# Mutating a nanobody against FliT

Target, flagellar protein FliT from a Pseudomonadota bacterium: MRGGINGTGDAEMGAEVLNLYESIADASARMLAAARRGDWDALIEAEKECARRVERLKAQRVDGPLGDEIDRRRRDIILTVLEHDAEIRELTQPWMARLEWLLNAAAAGRRVEQAYR

Starting nanobody, numbered sequentially: QVQLQESGGGTVQPGGSLKLSCSAAPELFGRSNLLGWFRQAPGQEREFVAGILGFFNGTYYADSVKGRFTISRDNAMNAVYLQMNSVKAEDTAVYYCAAAKLRMNGGLNVEFDYWGQGTQVTVSS

Modelled complex:
């Protein structure tokens, strides 16, 4: 059952919120693509954009239902982003562990780069 | 203006606690930046203590401090903290805040190009 109906204002808010969710999904997909190809610069840039878009969404402060179709689409997008996040974390874990090893092995002030080259 | 500045050093009894702070320039809080702490005792090489990475808020600890020290960051205050618990005599050192930009071009590349002036921690009875 739909909550609160206040005419045109609710419809405009729903469309704007959905556009924000779609833009977050797009940034999340770019993050996943970058992670799959090992492109850390692209992953960092896509994550920055995703975070910026999430902050814009939070500023809307929309917590309640927006209509059946919009709510379903929003839910689908959230699930997609969560799936992307899980894979990104799995893809990045090996080199996070490698970084920990390098930091513990390096003398202070030495470049850790030589441990790979 | 300095890019990294430590505070909170002092004397603490063995088994006690001390919290160090590092004020860092905002540009050092990027997602690819690793902020951390090193220490140097007299006659010793400077050694890694703890680090925190902007991306995923990953934390890293030297084996000698795991379970005793905790690193954290406060982006609103542009600050990094080292909570030192259960301190031991071997923790006596000058503690330095440091920052590196993490690069993956051609492999994992970590260069600590930014350093604070250091703050003394002395563990004594």
């Amino acid at each position: 059952m739909r909550g609160g109906i206040n005419g045109t204002g609710d419809a405009e808010m729903g469309a704007e919120v959905l556009n924000l969710y779609e833009s977050i999904a797009d940034a999340s997909a770019r993050m996943l693509a970058a992670a799959r190809r090992g492109d850390w610069d692209a992953l960092i840039e896509a994550e920055k954009e995703c975070a910026r878009r999430v902050e814009r969404l939070k500023a809307q402060r929309v917590d309640g239902p927006l209509g059946d179709e919009i709510d379903r689409r929003r839910r689908d997008i959230i699930l997609t982003v969560l799936e992307h996040d899980a894979e990104i974390r799995e893809l990045t874990q090996p080199w996070m562990a490698r970084l920990e090893w390098l930091l513990n092995a390096a003398a202070a002030g030495r470049r850790v780069e030589q441990a790979y080259r | 203006q300095v890019q990294l500045q430590e505070s909170g050093g002092g004397t603490v009894q063995p088994g006690g606690s001390l919290k160090l702070s590092c004020s860092a320039a905002p540009e050092l809080f990027g997602r690819s930046n690793l902020l951390g702490w090193f220490r140097q005792a007299p006659g010793q090489e400077r050694e890694f203590v703890a680090g925190i990475l902007g991306f995923f808020n990953g934390t890293y600890y030297a084996d000698s401090v795991k379970g005793r020290f905790t690193i954290s960051r406060d982006n609103a205050m542009n600050a990094v903290y080292l909570q030192m618990n259960s301190v031991k005599a071997e923790d006596t050192a000058v503690y330095y805040c440091a920052a590196a930009k993490l690069r993956m071009n051609g492999g994992l590349n970590v260069e600590f190009d930014y350093w604070g002036q250091g703050t003394q921690v002395t563990v004594s009875s």

All structures and outcomes here are computed predictions, untested by experiment.

## 1. S32→G + F56→Y

Does S32→G + F56→Y give better affinity than the starting nanobody has?

Yes, predicted affinity improves. In the binder's CDR2, F56 lies against target I88 and R89. Tyrosine keeps the latter contact and adds a hydrogen bond to target D85, while binder F55 reaches target T92. In CDR1, G32 only grazes target W40 and I44. The new hydroxyl plausibly helps, though the mutations arrive together. This mutant becomes the template, the design on which further mutations are made.

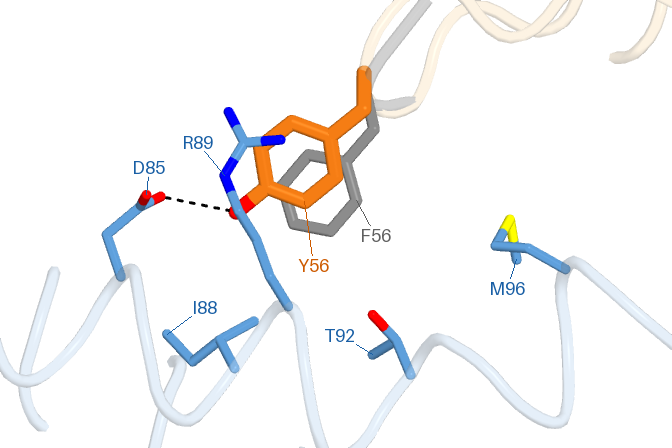
F56→Y near target D85, I88 and R89, with the old side chain gray, the new one orange and target residues blue. Throughout, dashed lines are the polar contacts of just the one model drawn; some don't hold up in repeat predictions, and the text doesn't count them.

## 2. Y56→H + L102→G + F112→L

Is Y56→H + L102→G + F112→L a gain, a loss or neutral for binding?

A predicted loss. Binder H56 gives up target D85 and R89. In CDR3, G102 cannot replace leucine against target W40 and L99, and L112 loses target L103. The pose shifts, perhaps because these smaller residues leave several anchor points empty.

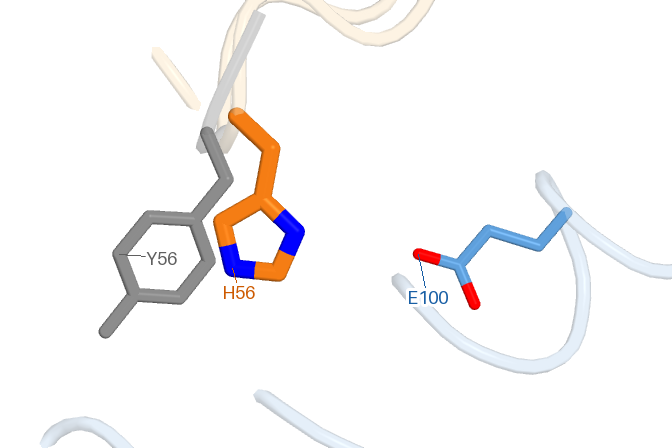
Y56→H near target E100, with the old binder laid onto the new pose.

## 3. Y56→F + L108→P

Can I order Y56→F + L108→P without worrying about losing binding?

No, binding is predicted to drop. Removing the hydroxyl at binder position 56 removes the hydrogen bond to target D85. In CDR3, L108 rests against target R98, L99 and L102, whereas proline meets target W95 and R98. Either the lost bond or the lost leucine contacts could be responsible.

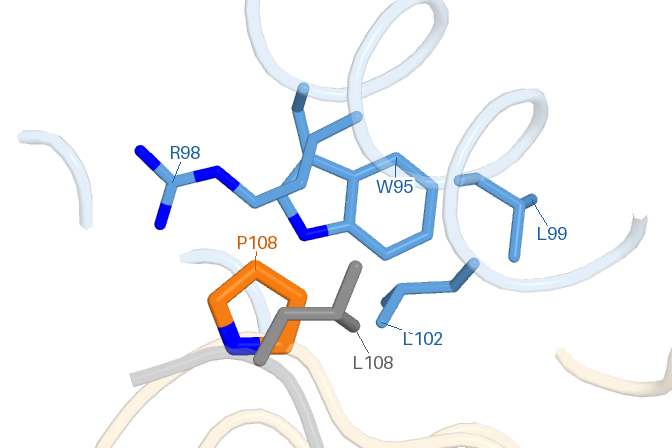
L108→P beside target W95, R98, L99 and L102.

## 4. V110→P

Does V110→P give better affinity than the template has?

No, predicted affinity is far poorer. Binder V110, in CDR3, only brushes target L99 and L102, yet with proline the nanobody cannot be placed reliably. Such light contacts do not explain the result. Proline may restrict the backbone in a way this template tolerates badly.

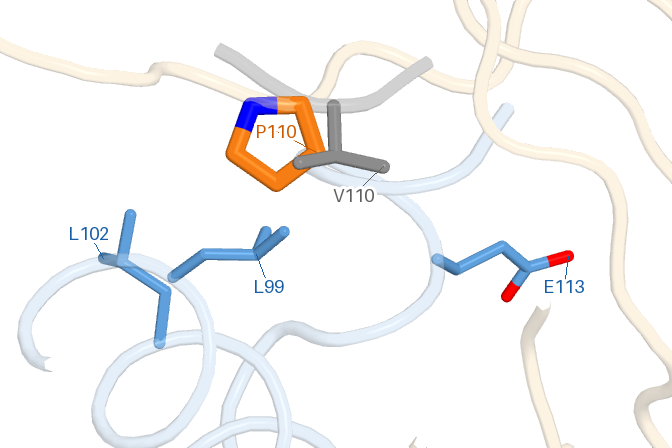
V110→P with target L99, L102 and E113.

## 5. F112→K

How should F112→K be labelled for binding: gain, loss or neutral?

Loss, by prediction. The binder's F112 ring sits against target L103, while lysine finds no lasting partner. The pose moves, and binder Y60 also leaves that leucine. A charged side chain seems a poor match for this hydrophobic spot.

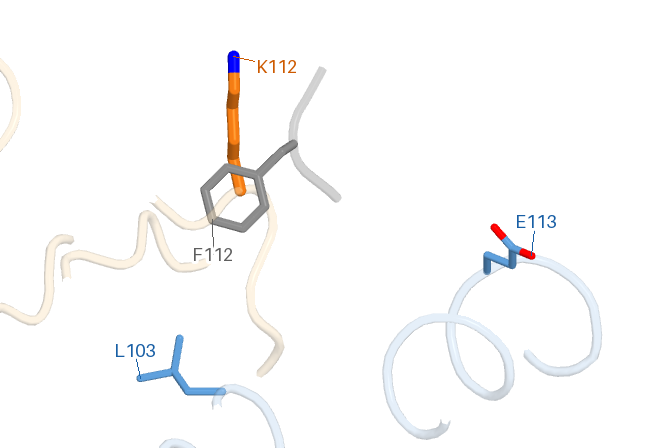
F112→K near target L103 and E113.

## 6. Y56→D + V110→L

Can I order Y56→D + V110→L and count on keeping binding?

No, binding is expected to fall. Binder L110 makes fuller contact than valine, settling against target L99 and L103, but D56 loses target D85 and R89, and the pose changes. Aspartate lacks the ring and may be repelled by target D85, possibly outweighing anything leucine adds.

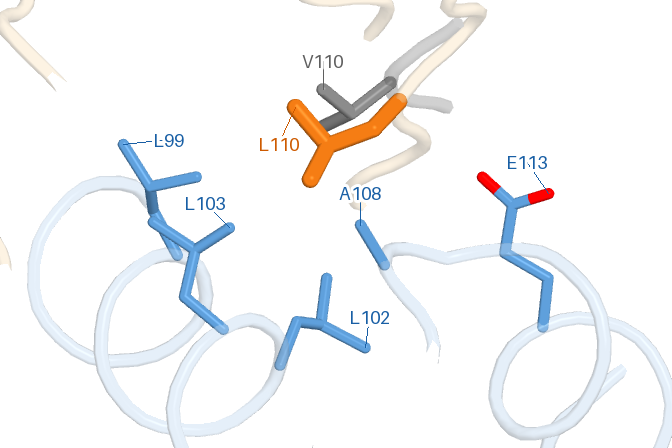
V110→L beside target L99, L102 and L103.

## 7. Y60→F

Does Y60→F improve on the template's affinity?

Yes, modelled affinity is better. The CDR2 ring keeps target L99, E100 and L103 and adds target M96. Next door, binder Y61 gains a backbone hydrogen bond to target E100. Shedding the hydroxyl probably lets the ring settle onto this largely hydrophobic helix face. This mutant becomes the template.

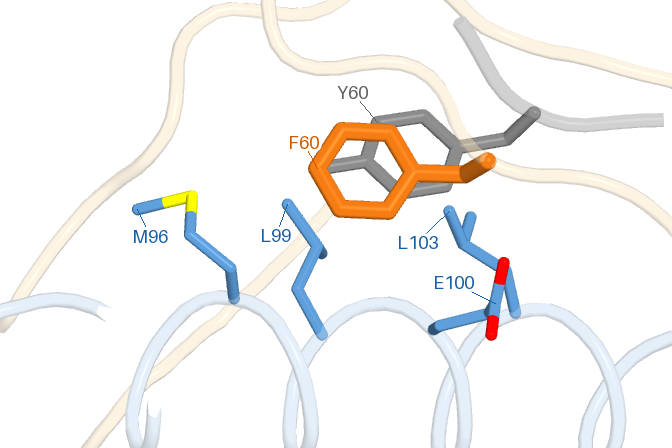
Y60→F among target M96, L99, E100 and L103.

## 8. R31→K + V110→H + F112→I

Is R31→K + V110→H + F112→I a gain, a loss or neutral?

A loss of predicted binding. In CDR1, K31 preserves the salt bridge to target E47 but lacks arginine's contact with target K48. Binder H110 merely skims target L102 and E113, and I112 loses target L103. Conserving the charge at 31 and hydrophobicity at 112 is not enough in this combination.

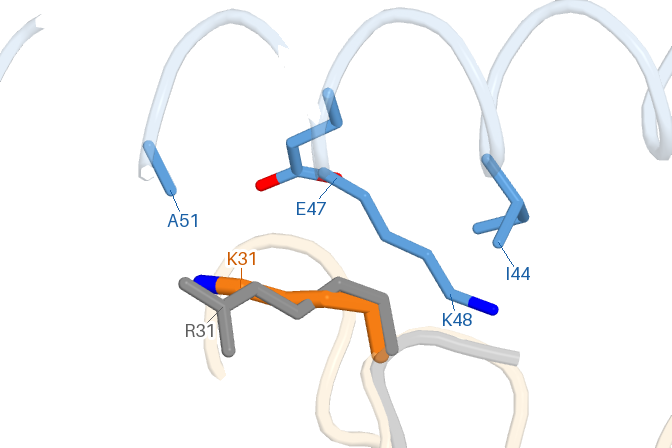
R31→K near target I44, E47 and K48.

## 9. F55→Y + L102→S + F112→L

Is F55→Y + L102→S + F112→L safe to order, as far as binding goes?

No, predicted binding drops sharply. In CDR2, Y55 retains target L43 and E47 but loses target W40, I44 and T92. Binder S102 lets go of target W40 and L99, and binder L112 of target L103. This broad loss of hydrophobic contact is the likely cause.

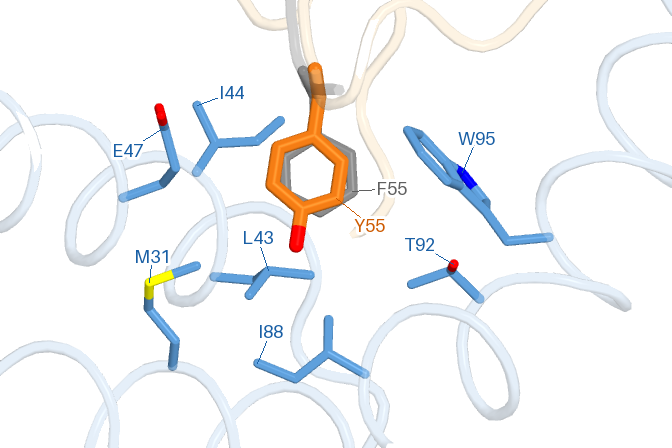
F55→Y among target L43, I44, E47 and T92.

## 10. L34→V + Y56→L + F112→L

Does L34→V + Y56→L + F112→L raise affinity above the template's?

No, computed affinity is poorer. In CDR1, V34 keeps target L103 and adds target L99. Binder L56, however, trades target M31, D85, I88 and R89 for M96, and binder L112 moves from target L103 to A106. The new contacts apparently cannot replace those of the aromatic rings.

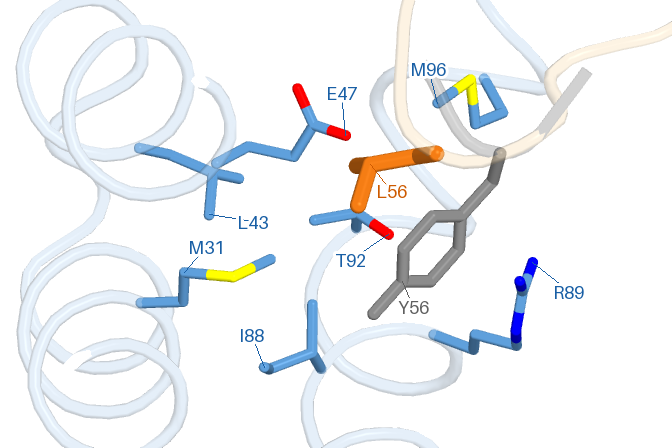
Y56→L with target M31, I88, R89 and M96.

## 11. F55→Y

Which label fits F55→Y alone: gain, loss or neutral?

Loss, in predicted binding. Binder Y55 still touches target W40, L43, I44 and E47 but loses T92, and binder R31 leaves target I44. The hydroxyl seems unwelcome in this mostly nonpolar site. The drop is smaller than in mutant 9, suggesting that the other pair of mutations added harm there.

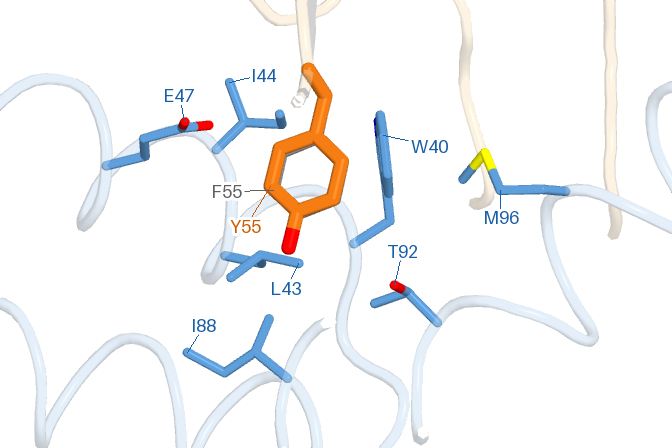
F55→Y among target W40, L43, I44, E47 and T92.

## 12. G58→P + G107→T + V110→P

Can I order G58→P + G107→T + V110→P without risking binding?

Yes, binding is predicted to improve. Neither glycine holds a lasting contact, whereas P58 in CDR2 meets target M96 and T107 in CDR3 meets target R98. Binder P110 rests on target L99 and L103, which valine only grazes. Binder L108 turns from target R98 to W40 and W95, while binder L102 releases target L99.

V110→P alone is very damaging in mutant 4, so its effect appears to depend on context, whether the accompanying mutations or F60. All three mutations enter the template.

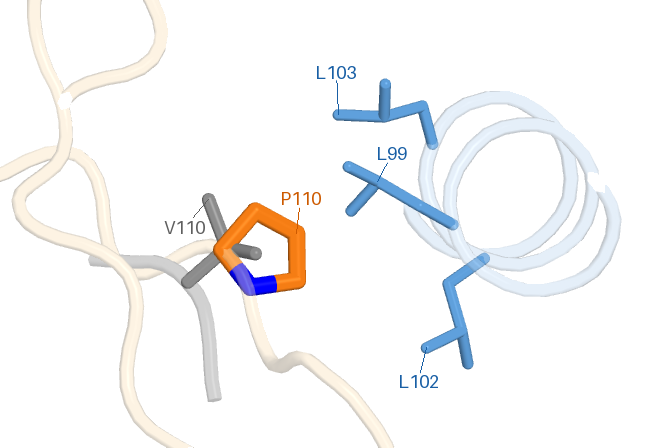
V110→P beside target L99, L102 and L103.

## 13. Y56→G + P58→G + T59→L

Does Y56→G + P58→G + T59→L give better affinity than the template has?

No, predicted affinity is much poorer. The binder's new glycines abandon target M31, D85, I88, R89 and M96, and binder L59 loses threonine's faint touch on target E100. CDR2 probably suffers from both lost contact surface and added flexibility.

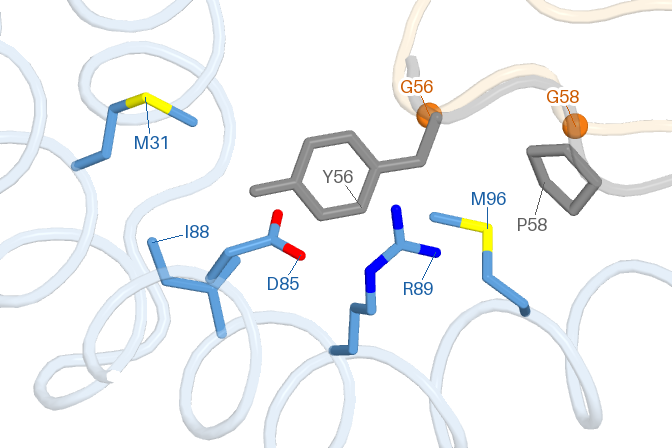
Y56→G + P58→G near target M31, D85, I88, R89 and M96.

## 14. R31→D + F55→L

Does R31→D + F55→L count as a gain, a loss or neutral?

A loss of modelled binding. Binder D31 replaces the salt bridge to target E47 with a close pair of negative charges. Binder L55 keeps target W40, L43 and I44 but falls short of E47 and T92. Repulsion and reduced reach may both contribute.

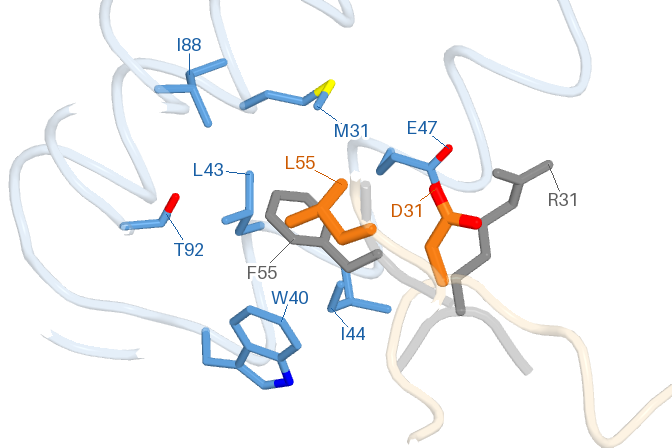
R31→D + F55→L with target W40, L43, I44, E47 and T92.

## 15. G32→I

Can I order G32→I without worrying about binding?

No, binding is expected to weaken. Binder G32 lies lightly against target W40 and I44, while isoleucine makes no stable contact. The pose shifts and binder R31 loses target E47 and K48, although binder N105 gains hydrogen bonds to target D39 and W40. A bulky, branched residue may distort this part of CDR1.

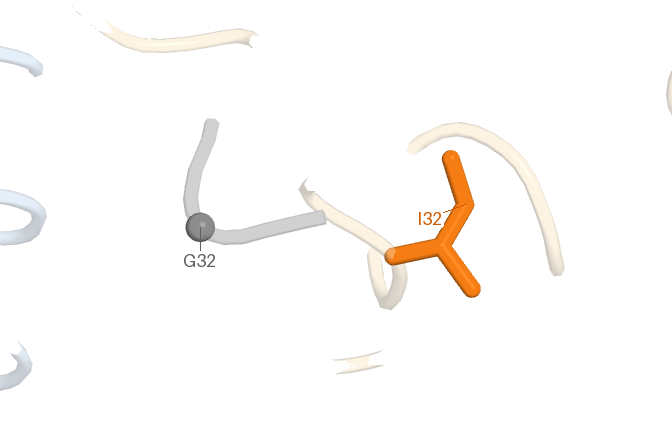
G32→I with the old binder laid onto the new pose and no target residue close enough to draw.

## 16. R31→K + F60→R

Does R31→K + F60→R improve affinity over the template?

No, predicted affinity is far poorer, and no reliable pose emerges. In the template, binder R31 pairs with target E47, and binder F60 covers target M96, L99, E100 and L103. Since K31 still allows a pose in mutant 8, a charge on that largely hydrophobic patch is the likelier culprit, though it is not tested alone.

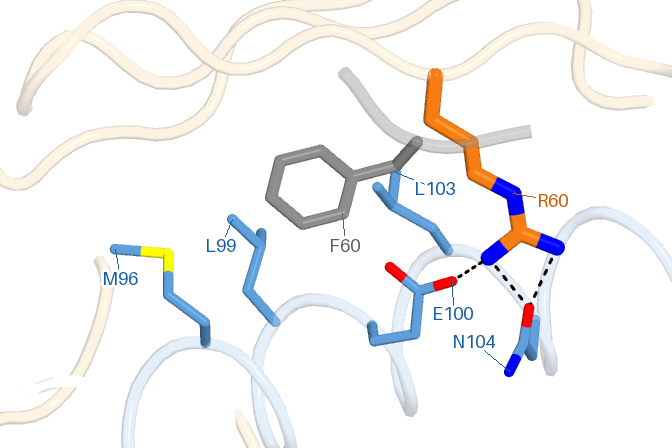
F60→R with target M96, L99, E100 and L103.

## 17. Y56→F + L108→G + P110→T

Is Y56→F + L108→G + P110→T a gain, a loss or neutral for binding?

A large predicted loss. Binder F56 loses target M31 and the hydrogen bond to target D85. Binder G108 vacates target W40 and W95, and binder T110 keeps just a light touch on target L99. CDR2 and CDR3 both shed contacts, so the blame cannot be assigned to one mutation.

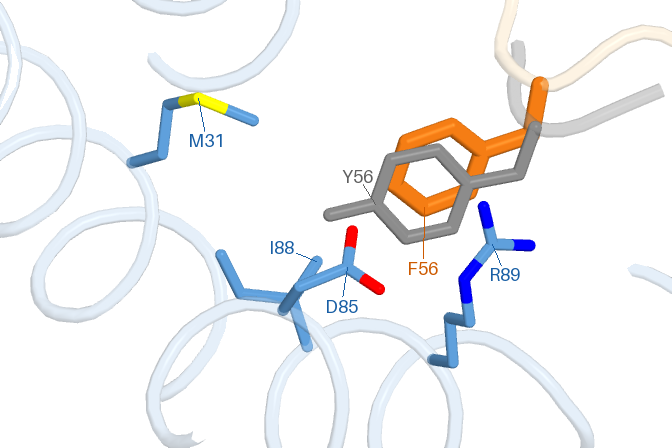
Y56→F near target M31, D85, I88 and R89.

## 18. L53→F + P110→M

Can I order L53→F + P110→M and expect to keep binding?

No, predicted binding falls steeply. In CDR2, F53 adds target L99 to W40 and M96, while binder M110 adds target L102 to L99 and L103. Elsewhere, binder Y61, T107 and L108 lose their holds on target E100, R98 and W40, respectively. The larger side chains may gain their contacts by displacing their neighbours.

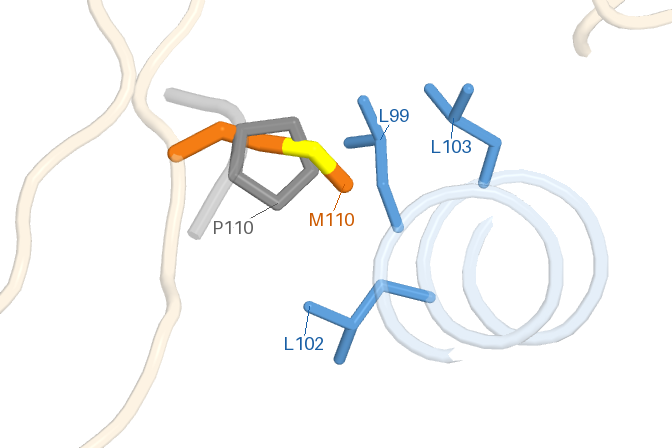
P110→M beside target L99, L102 and L103.

## What FliT wants from a binder

The best design is mutant 12, predicted to bind far better than the start, with a confidently modelled interface. It carries S32→G + F56→Y + G58→P + Y60→F + G107→T + V110→P.

Its sequence: QVQLQESGGGTVQPGGSLKLSCSAAPELFGRGNLLGWFRQAPGQEREFVAGILGFYNPTFYADSVKGRFTISRDNAMNAVYLQMNSVKAEDTAVYYCAAAKLRMNGTLNPEFDYWGQGTQVTVSS

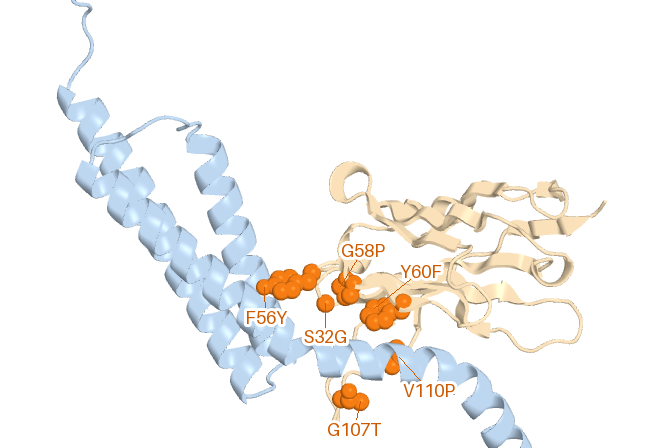
The final complex, with the target pale blue, the binder pale orange and side chains that differ from the start as orange spheres.

The predictions favor a closely fitted hydrophobic surface against FliT's helices. Binder F55 covers target W40, L43, I44 and T92, binder F60 covers target M96, L99 and L103, and binder F112 also meets target L103. Phenylalanine beats tyrosine at 55 and 60, and lysine at 112. The binder's leucines at 53, 102 and 108, along with P58, T107 and P110, complete this surface, although their support comes only from combined mutations.

Polar groups appear favored where they have partners: binder R31 with target E47, and the hydroxyl of binder Y56 with target D85. Glycine is preferred to isoleucine at binder position 32.

The predictions argue against putting charges on the hydrophobic patch, acids beside target E47 or D85, or smaller residues in place of the aromatic anchors. Extra bulk at binder positions 53 and 110 together is also disfavored, and proline at 110 is favored only in the surroundings that mutant 12 provides.